# Fitting a minibinder to proteasome assembly chaperone 3

A binder for this site has to cover the greasy face of a β-sheet while accommodating the charged side chains and exposed backbone around it. Burying hydrocarbon is generally favorable, but burying a polar group without a partner is costly. The target is proteasome assembly chaperone 3 from Auxenochlorella protothecoides, possibly a single domain of it, and the binder has 79 residues. All structures here are models, and the effects on binding are computed estimates that no experiment has tested.

Target sequence: MGDGPESFPVRSRSLKISIQSEPADVFVSRYTDRVLVVISQLASFGTVLSTQREQVLGRGSTFKVDTLLGDRANPMPELCARQLAQSAADAGCDLPLLICLGLRPSAATLAGMRELLDAVAQHNIW

Starting binder: SKLEKAAKKLSKAAKNNPKKVLKYLKKFFKLLMEEQPEYEGQYIKSVVVDEKKRTLTVTFVDADGNEVPFTATLDKNAQ

A model of the two together, with the target as the first chain:
Amino acid sequence: MGDGPESFPVRSRSLKISIQSEPADVFVSRYTDRVLVVISQLASFGTVLSTQREQVLGRGSTFKVDTLLGDRANPMPELCARQLAQSAADAGCDLPLLICLGLRPSAATLAGMRELLDAVAQHNIW
Amino acid sequence: SKLEKAAKKLSKAAKNNPKKVLKYLKKFFKLLMEEQPEYEGQYIKSVVVDEKKRTLTVTFVDADGNEVPFTATLDKNAQ
């Protein structure tokens, strides 16, 4: 009997990449109203962020990024989330994102974020 | 850790068994709620799957104490 609480298929994709010479799993699932992103390098998950495009009066649209869980002393997660939202939008996905990051310290750097964003752009997982 | 293994199961399910993705998402967020407790007053308050409404809802509490629901609605046409 397939009447369990999680019986419906979810549109999802996954990608295995390398960030700063360590493996990472990128998981993306799409819903009617949102996209969930989980990026994991077998490290503790320390940051959850949301993004949403918003219109700013007199300045056009931007991405609002909210940290739902996480250490705000390091600005790299917010930058990563904003760039992921932009990459999704460039690929035709303008839905709000929920992003869960479990990155090693070496990946939570400008160099690591660039590698992540390049890999995401090359594979078009949206 | 259990949370890291749950994240790997999500990635595997995305490739191999899309019908299990929702089950593993619920487990992932439940583990995140349990293993990643408060940071500066931030936490996950609840994780709910409603099969009739076809929703997954994760409710966060932000640093100011506001409840922030994230509700994802499954698209029945997403085969």

Every substitution is in the binder. Each design is built from and compared with the working design, the best so far.

## 1. Phe60 to Met

Phe60, on the binder's second strand, rests against target Val48, Leu68, Leu69 and Leu98. With Met in its place, predicted affinity decreases sharply, and the model finds no reliable binding arrangement. Met is also hydrophobic, but a thin, flexible chain probably cannot fill this aliphatic patch as a broad ring does.

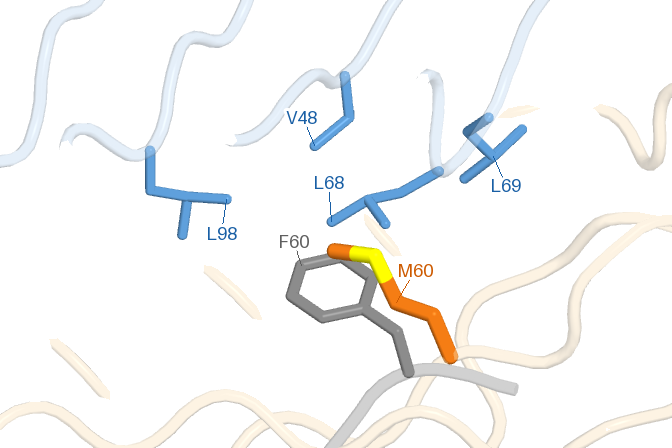
Phe60 to Met beside target Val48, Leu68, Leu69 and Leu98, with the old side chain gray, the new one orange and target residues blue. Each close-up shows one of several predicted models, with close polar atoms joined by dashes; the text follows the consensus of the predictions, so the two can differ.

## 2. Leu25 to Arg

In the second helix, Leu25 contacts target Phe27 and Leu36. The Arg design is predicted to bind far more weakly. Its placement on the target is uncertain, but a likely cost is forcing a charged group, which needs water or polar partners, against nonpolar side chains.

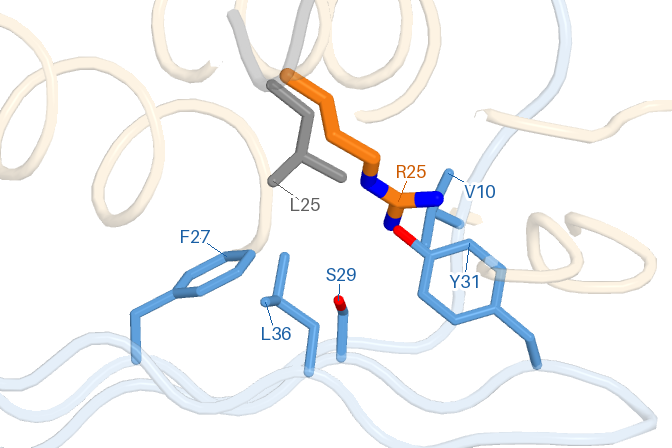
Leu25 to Arg, laid onto the earlier pose, near target Phe27, Tyr31 and Leu36.

## 3. Thr73 to Asp

Thr73, on the third strand, pairs backbone to backbone with target Thr32 and also hydrogen-bonds to target Asp33. Predicted affinity decreases steeply with Asp, and no dependable complex emerges. The substitution would trade a hydroxyl donor for a carboxylate beside another carboxylate, plausibly turning attraction into repulsion.

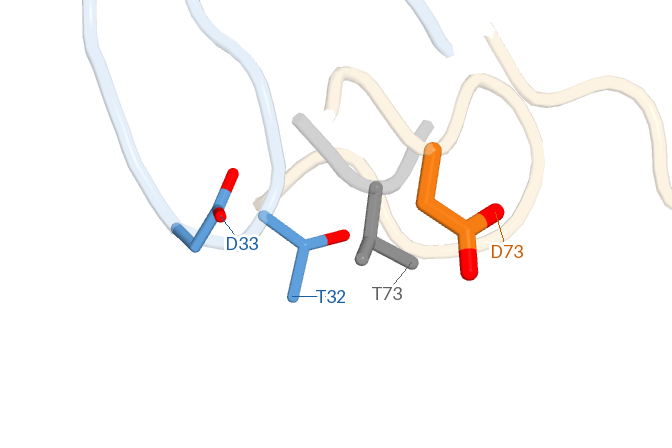
Thr73 to Asp next to target Thr32 and Asp33.

## 4. Glu40 to Asp, Gln42 to Pro, Phe70 to Leu, Asp75 to Asn

Loop residue Gln42 touches target Leu69 and hydrogen-bonds to the Gly70 backbone, while Phe70, on the third strand, lies against target Arg34 and Leu98. Glu40 has no persistent contact, and Asp75 only grazes target Thr32.

This design is predicted to bind much more weakly. It docks differently, with Pro42 against target Ser12, Arg13 and Ser14, and Leu70 against target Ser40, Ala43 and Phe45. Proline cannot donate a hydrogen bond and may distort the loop, but the blame cannot be assigned to one substitution.

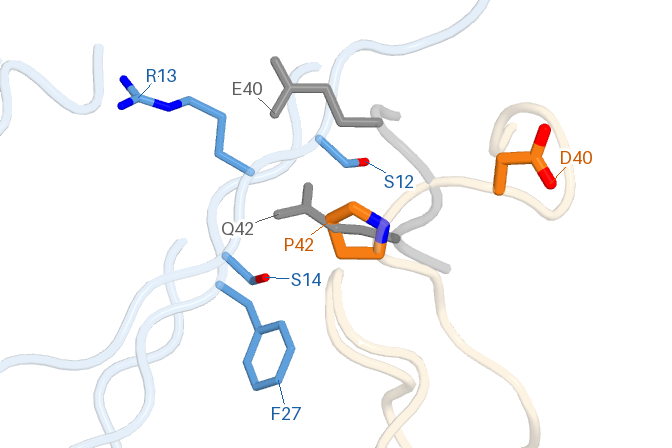
Gln42 to Pro and Glu40 to Asp, with the old binder laid onto the new pose, near target Ser12, Arg13, Ser14 and Phe27.

## 5. Ala14 to Ser, Phe28 to Met, Tyr39 to Glu, Leu74 to Val

On the helices, Ala14 meets target Ser12, Arg13 and Phe27, and Phe28 covers target Val38, Phe45 and Cys100. In the loops, Tyr39 touches target Gly70 and Asp71, and Leu74 touches target Tyr31.

Together the substitutions cause a large decrease in predicted affinity. The binder shifts: Ser14 hydrogen-bonds to target Val10 and Ser12, Met28 moves to target Phe27 and Leu36, Val74 touches target Val10 and Tyr31, and Glu39 disengages. The new polar bonds may not repay the lost aromatic packing.

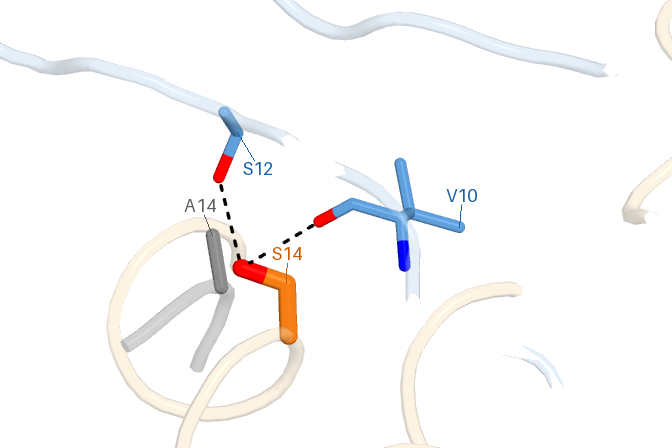
Ala14 to Ser, with the old binder laid onto the new pose, beside target Val10 and Ser12.

## 6. Ser11 to His

Ser11, in the first helix, touches target Asp25 and forms a backbone hydrogen bond with target Ser14. His leaves predicted affinity essentially unchanged. The ring reaches target Asp25, Val26 and Phe27 and hydrogen-bonds to Ser40, but binder Lys8 loses its salt bridge to Asp25. Gains and losses may cancel, and Ser11 stays.

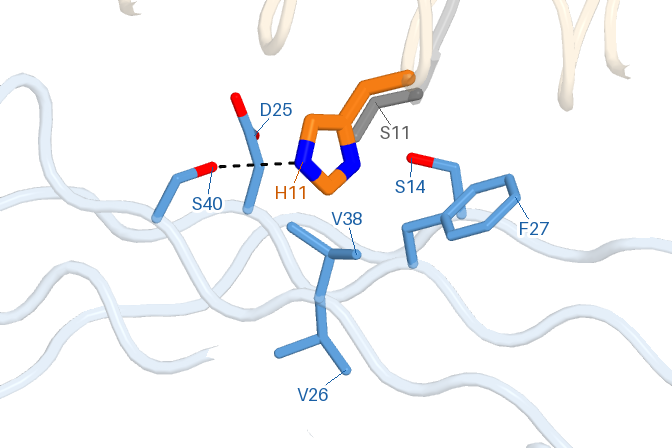
Ser11 to His among target Ser14, Asp25, Phe27 and Ser40.

## 7. Val61 to Asn

Val61, on the second strand, only brushes target Leu68. With Asn, the binder is predicted to bind far more weakly. The marginal contact persists, so local packing does not explain the result, although the distant salt bridge from binder Lys8 to target Asp25 disappears. Asn favors strands less than Val does and might unsettle the segment carrying binder Phe60.

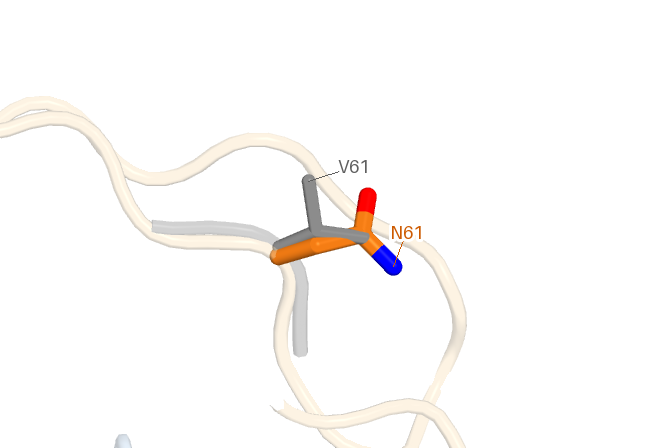
Val61 to Asn, with no target residue close enough to be drawn.

## 8. Phe70 to Met

Binder Phe70 sits against target Arg34 and Leu98. When Met replaces it, predicted affinity increases. Met70 keeps target Leu98 and reaches Ser50 and Leu68, while binder Leu32 picks up target Leu69. An unbranched, flexible chain probably follows this surface better than a rigid ring. This becomes the working design.

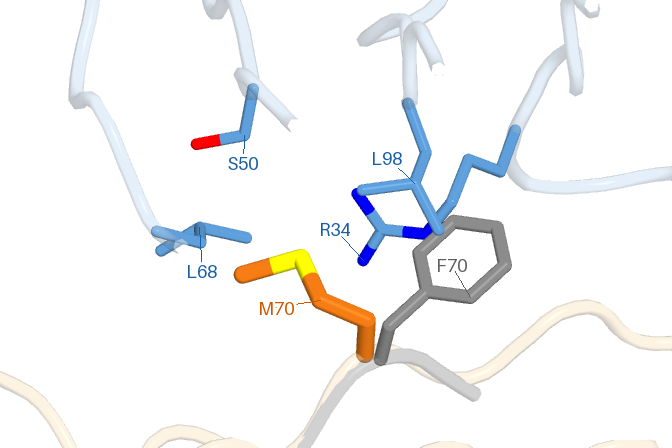
Phe70 to Met among target Arg34, Ser50, Leu68 and Leu98.

## 9. Leu3 to Gln, Lys23 to Arg, Leu32 to Trp, Tyr43 to Phe

On the helices, Leu3 contacts target Phe45, Lys23 contacts target Glu6, and Leu32 contacts target Leu69. Tyr43, on the first strand, skims that same leucine. The combination is predicted to bind much more weakly and cannot be placed with confidence. Gln3 could weaken a hydrophobic contact and Trp32 could crowd the interface, but neither is tested alone.

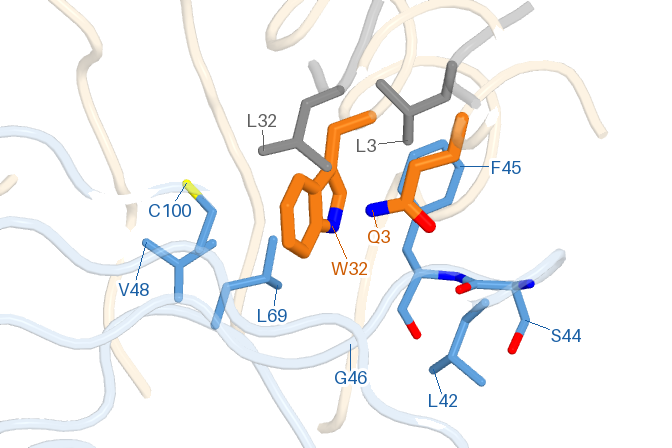
Leu32 to Trp and Leu3 to Gln near target Phe45, Val48 and Leu69.

## 10. Tyr24 to Phe

Tyr24, in the second helix, has no lasting contact with the target. Removing its hydroxyl decreases predicted affinity greatly. Phe24 makes no steady contact either, while binder Leu25 gains target Tyr31 and binder Leu32 loses target Leu69. These changes do not readily explain so large an effect; the hydroxyl may matter within the binder itself.

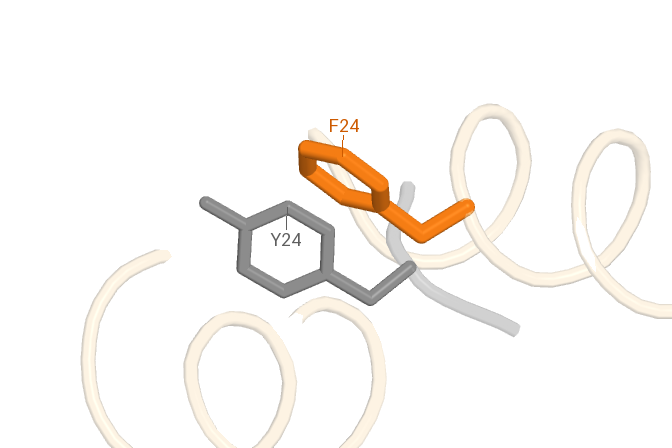
Tyr24 to Phe, with no target residue near enough to appear.

## 11. Leu10 to Tyr

From the first helix, Leu10 leans on target Phe27. The Tyr design is predicted to bind far more weakly. Tyr10 hydrogen-bonds to target Ser29 and Tyr31 but leaves Phe27, and the binder shifts, separating its Ala7 from target Phe45. The longer side chain seems to gain polar partners at the expense of the helix's fit.

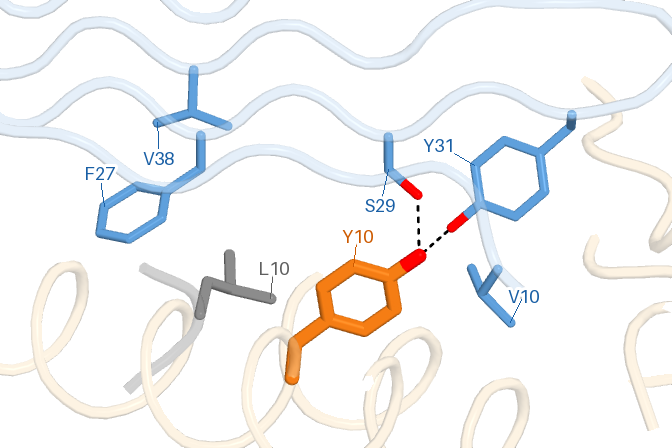
Leu10 to Tyr near target Phe27, Ser29 and Tyr31.

## 12. Ser11 to Ala, Glu40 to Asp, Gln42 to Ser, Ala72 to Phe

Ser11 has its backbone hydrogen bond with target Ser14, Glu40 has no steady partner, and Gln42 engages target Leu69 and Gly70. Ala72, on the third strand, touches only target Tyr31.

Predicted affinity increases, and all these substitutions join Met70 in the working design. The binder shifts so that Ala11 meets target Phe27, while Ser42 preserves the loop contacts and Asp40 remains free. Phe72 spreads across target Tyr31, Arg34, Leu36 and Leu98. Filling this largely hydrophobic space is an attractive explanation, though the ring's contribution is not isolated.

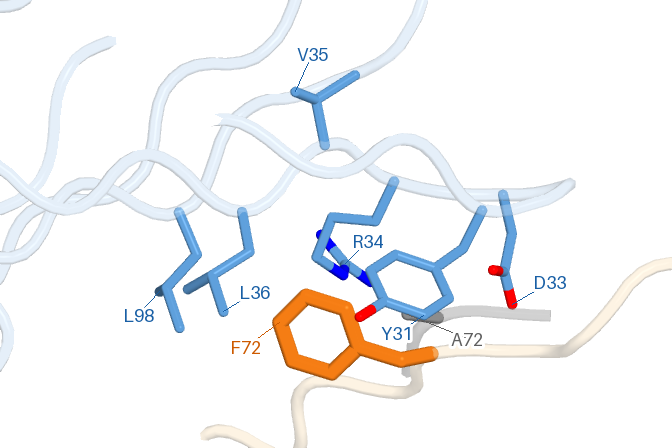
Ala72 to Phe among target Tyr31, Arg34, Leu36 and Leu98.

## 13. Ser42 to Gln

Ser42 touches target Leu69 and hydrogen-bonds to the Gly70 backbone. Restoring Gln makes no appreciable difference to predicted affinity. Gln42 keeps both interactions and adds target Leu68, while binder Ile44 loses Leu69. Either polar side chain appears adequate, suggesting that Ser42 did not drive the preceding gain. The working design retains Ser.

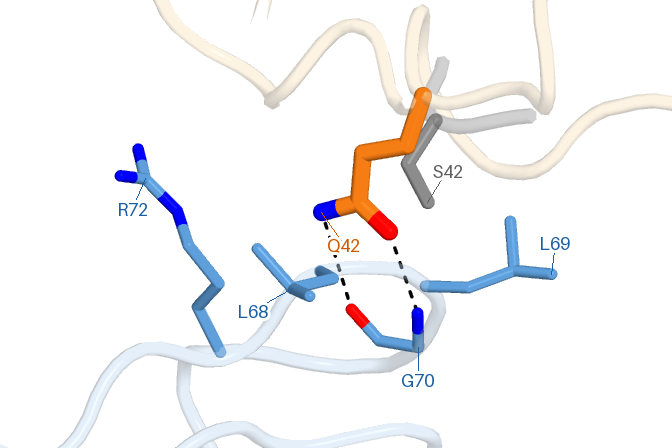
Ser42 to Gln beside target Leu68, Leu69 and Gly70.

## 14. Val21 to Trp, Phe28 to Met, Thr71 to Asp, Thr73 to Trp

In the second helix, Val21 contacts target Val10 and Tyr31, and Phe28 covers target Val38, Phe45 and Cys100. On the third strand, Thr71 forms a backbone hydrogen bond with target Arg34, and Thr73 bonds to target Thr32 and Asp33.

This design is predicted to bind more weakly. Trp21 extends to target Phe8, Phe27 and Ser29, and Asp71 keeps the backbone bond. However, Met28 loses target Phe45 and Cys100, and Trp73 loses target Asp33. Those losses may outweigh the added surface, though the individual effects cannot be separated.

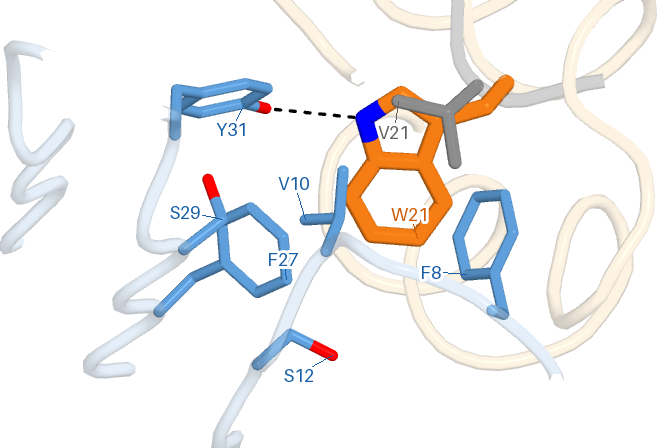
Val21 to Trp among target Phe8, Val10, Phe27, Ser29 and Tyr31.

## 15. Leu25 to Arg

In the current working design, Leu25 lies against target Tyr31. With Arg, predicted affinity again decreases sharply. This time a complex forms, with Arg25 still against Tyr31, but binder Ala11 loses target Phe27, and binder Ser1 and Glu4 lose target Ala43. A long, charged side chain probably fits this nonpolar region poorly in either background.

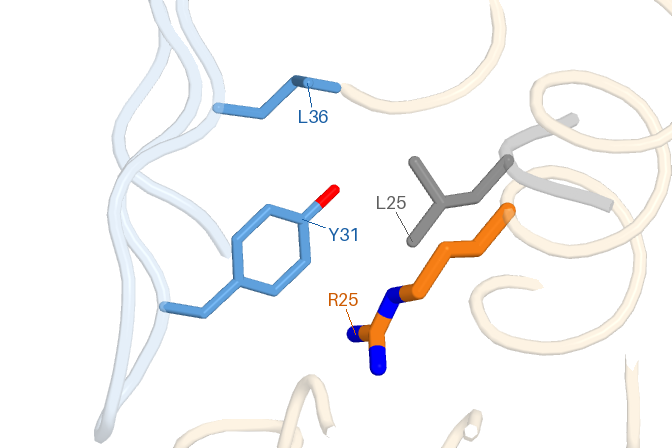
Leu25 to Arg beside target Tyr31 and Leu36.

## 16. Ile44 to Thr

Ile44, on the first strand, packs against target Leu69. The Thr design is predicted to bind about as tightly. Thr44 hardly reaches the leucine, so this contact looks dispensable, perhaps because binder Phe60 also covers it. Ile44 stays in the working design.

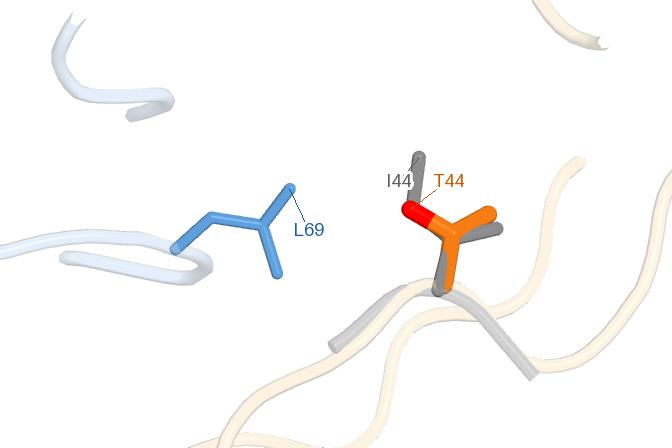
Ile44 to Thr next to target Leu69.

## 17. Ala11 to Val, Arg54 to Phe, Asp64 to Glu, Phe72 to Val

Ala11 touches target Phe27, Arg54 has no steady contact, and loop residue Asp64 forms a salt bridge with target Arg72. Binder Phe72 spans target Tyr31, Arg34, Leu36 and Leu98.

Predicted affinity decreases. Val11 retains Phe27, Phe54 stays unengaged and Glu64 keeps the salt bridge, but Val72 reaches only Tyr31. Lost packing at position 72 is the likeliest cause, consistent with design 12, although other substitutions accompany it both times.

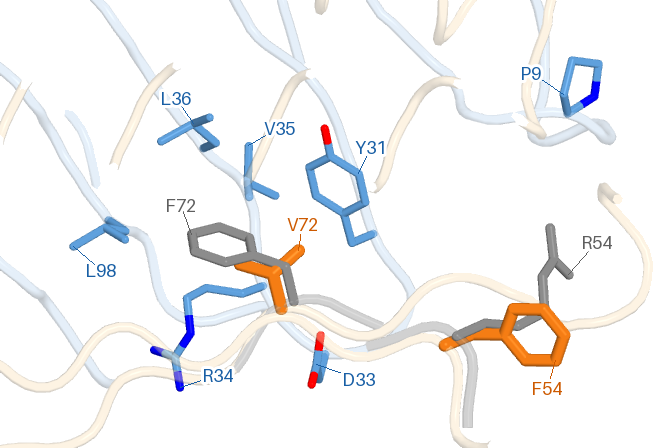
Phe72 to Val and Arg54 to Phe, with target Pro9, Tyr31, Arg34, Leu36 and Leu98.

## The final design and what the target favors

Design 12 is the best overall, carrying Ala11, Asp40, Ser42, Met70 and Phe72. Its interface is modeled with confidence, and it is predicted to bind far more tightly than the starting binder.

Final binder: SKLEKAAKKLAKAAKNNPKKVLKYLKKFFKLLMEEQPEYDGSYIKSVVVDEKKRTLTVTFVDADGNEVPMTFTLDKNAQ

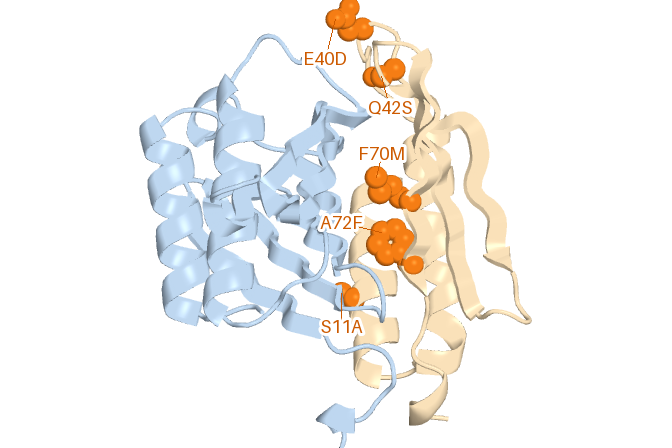
The final complex, with the target pale blue, the binder pale orange and side chains that differ from the start as orange spheres.

The predictions favor a continuous hydrophobic surface, shaped position by position. Around target Leu68 and Leu98, they prefer an aromatic ring at binder position 60 and flexible Met at 70. Phe72 beside target Tyr31 and Leu36, and Phe28 over target Phe45, also appear useful, though their support comes from combined substitutions. On the helices, leucine suits positions 10 and 25, facing target Phe27 and Tyr31.

At the polar edge, the models favor backbone pairing along the third strand, with Thr73 bonding to target Thr32 and Asp33. Position 42 accepts Ser or Gln against target Gly70, and positions 11 and 44 allow some variation.

The predictions argue against positive charge at binder position 25, negative charge at 73, Tyr at 10 and Met at 60. They also favor keeping binder Tyr24 and Val61, whose replacement is costly even though they make little or no contact with the target.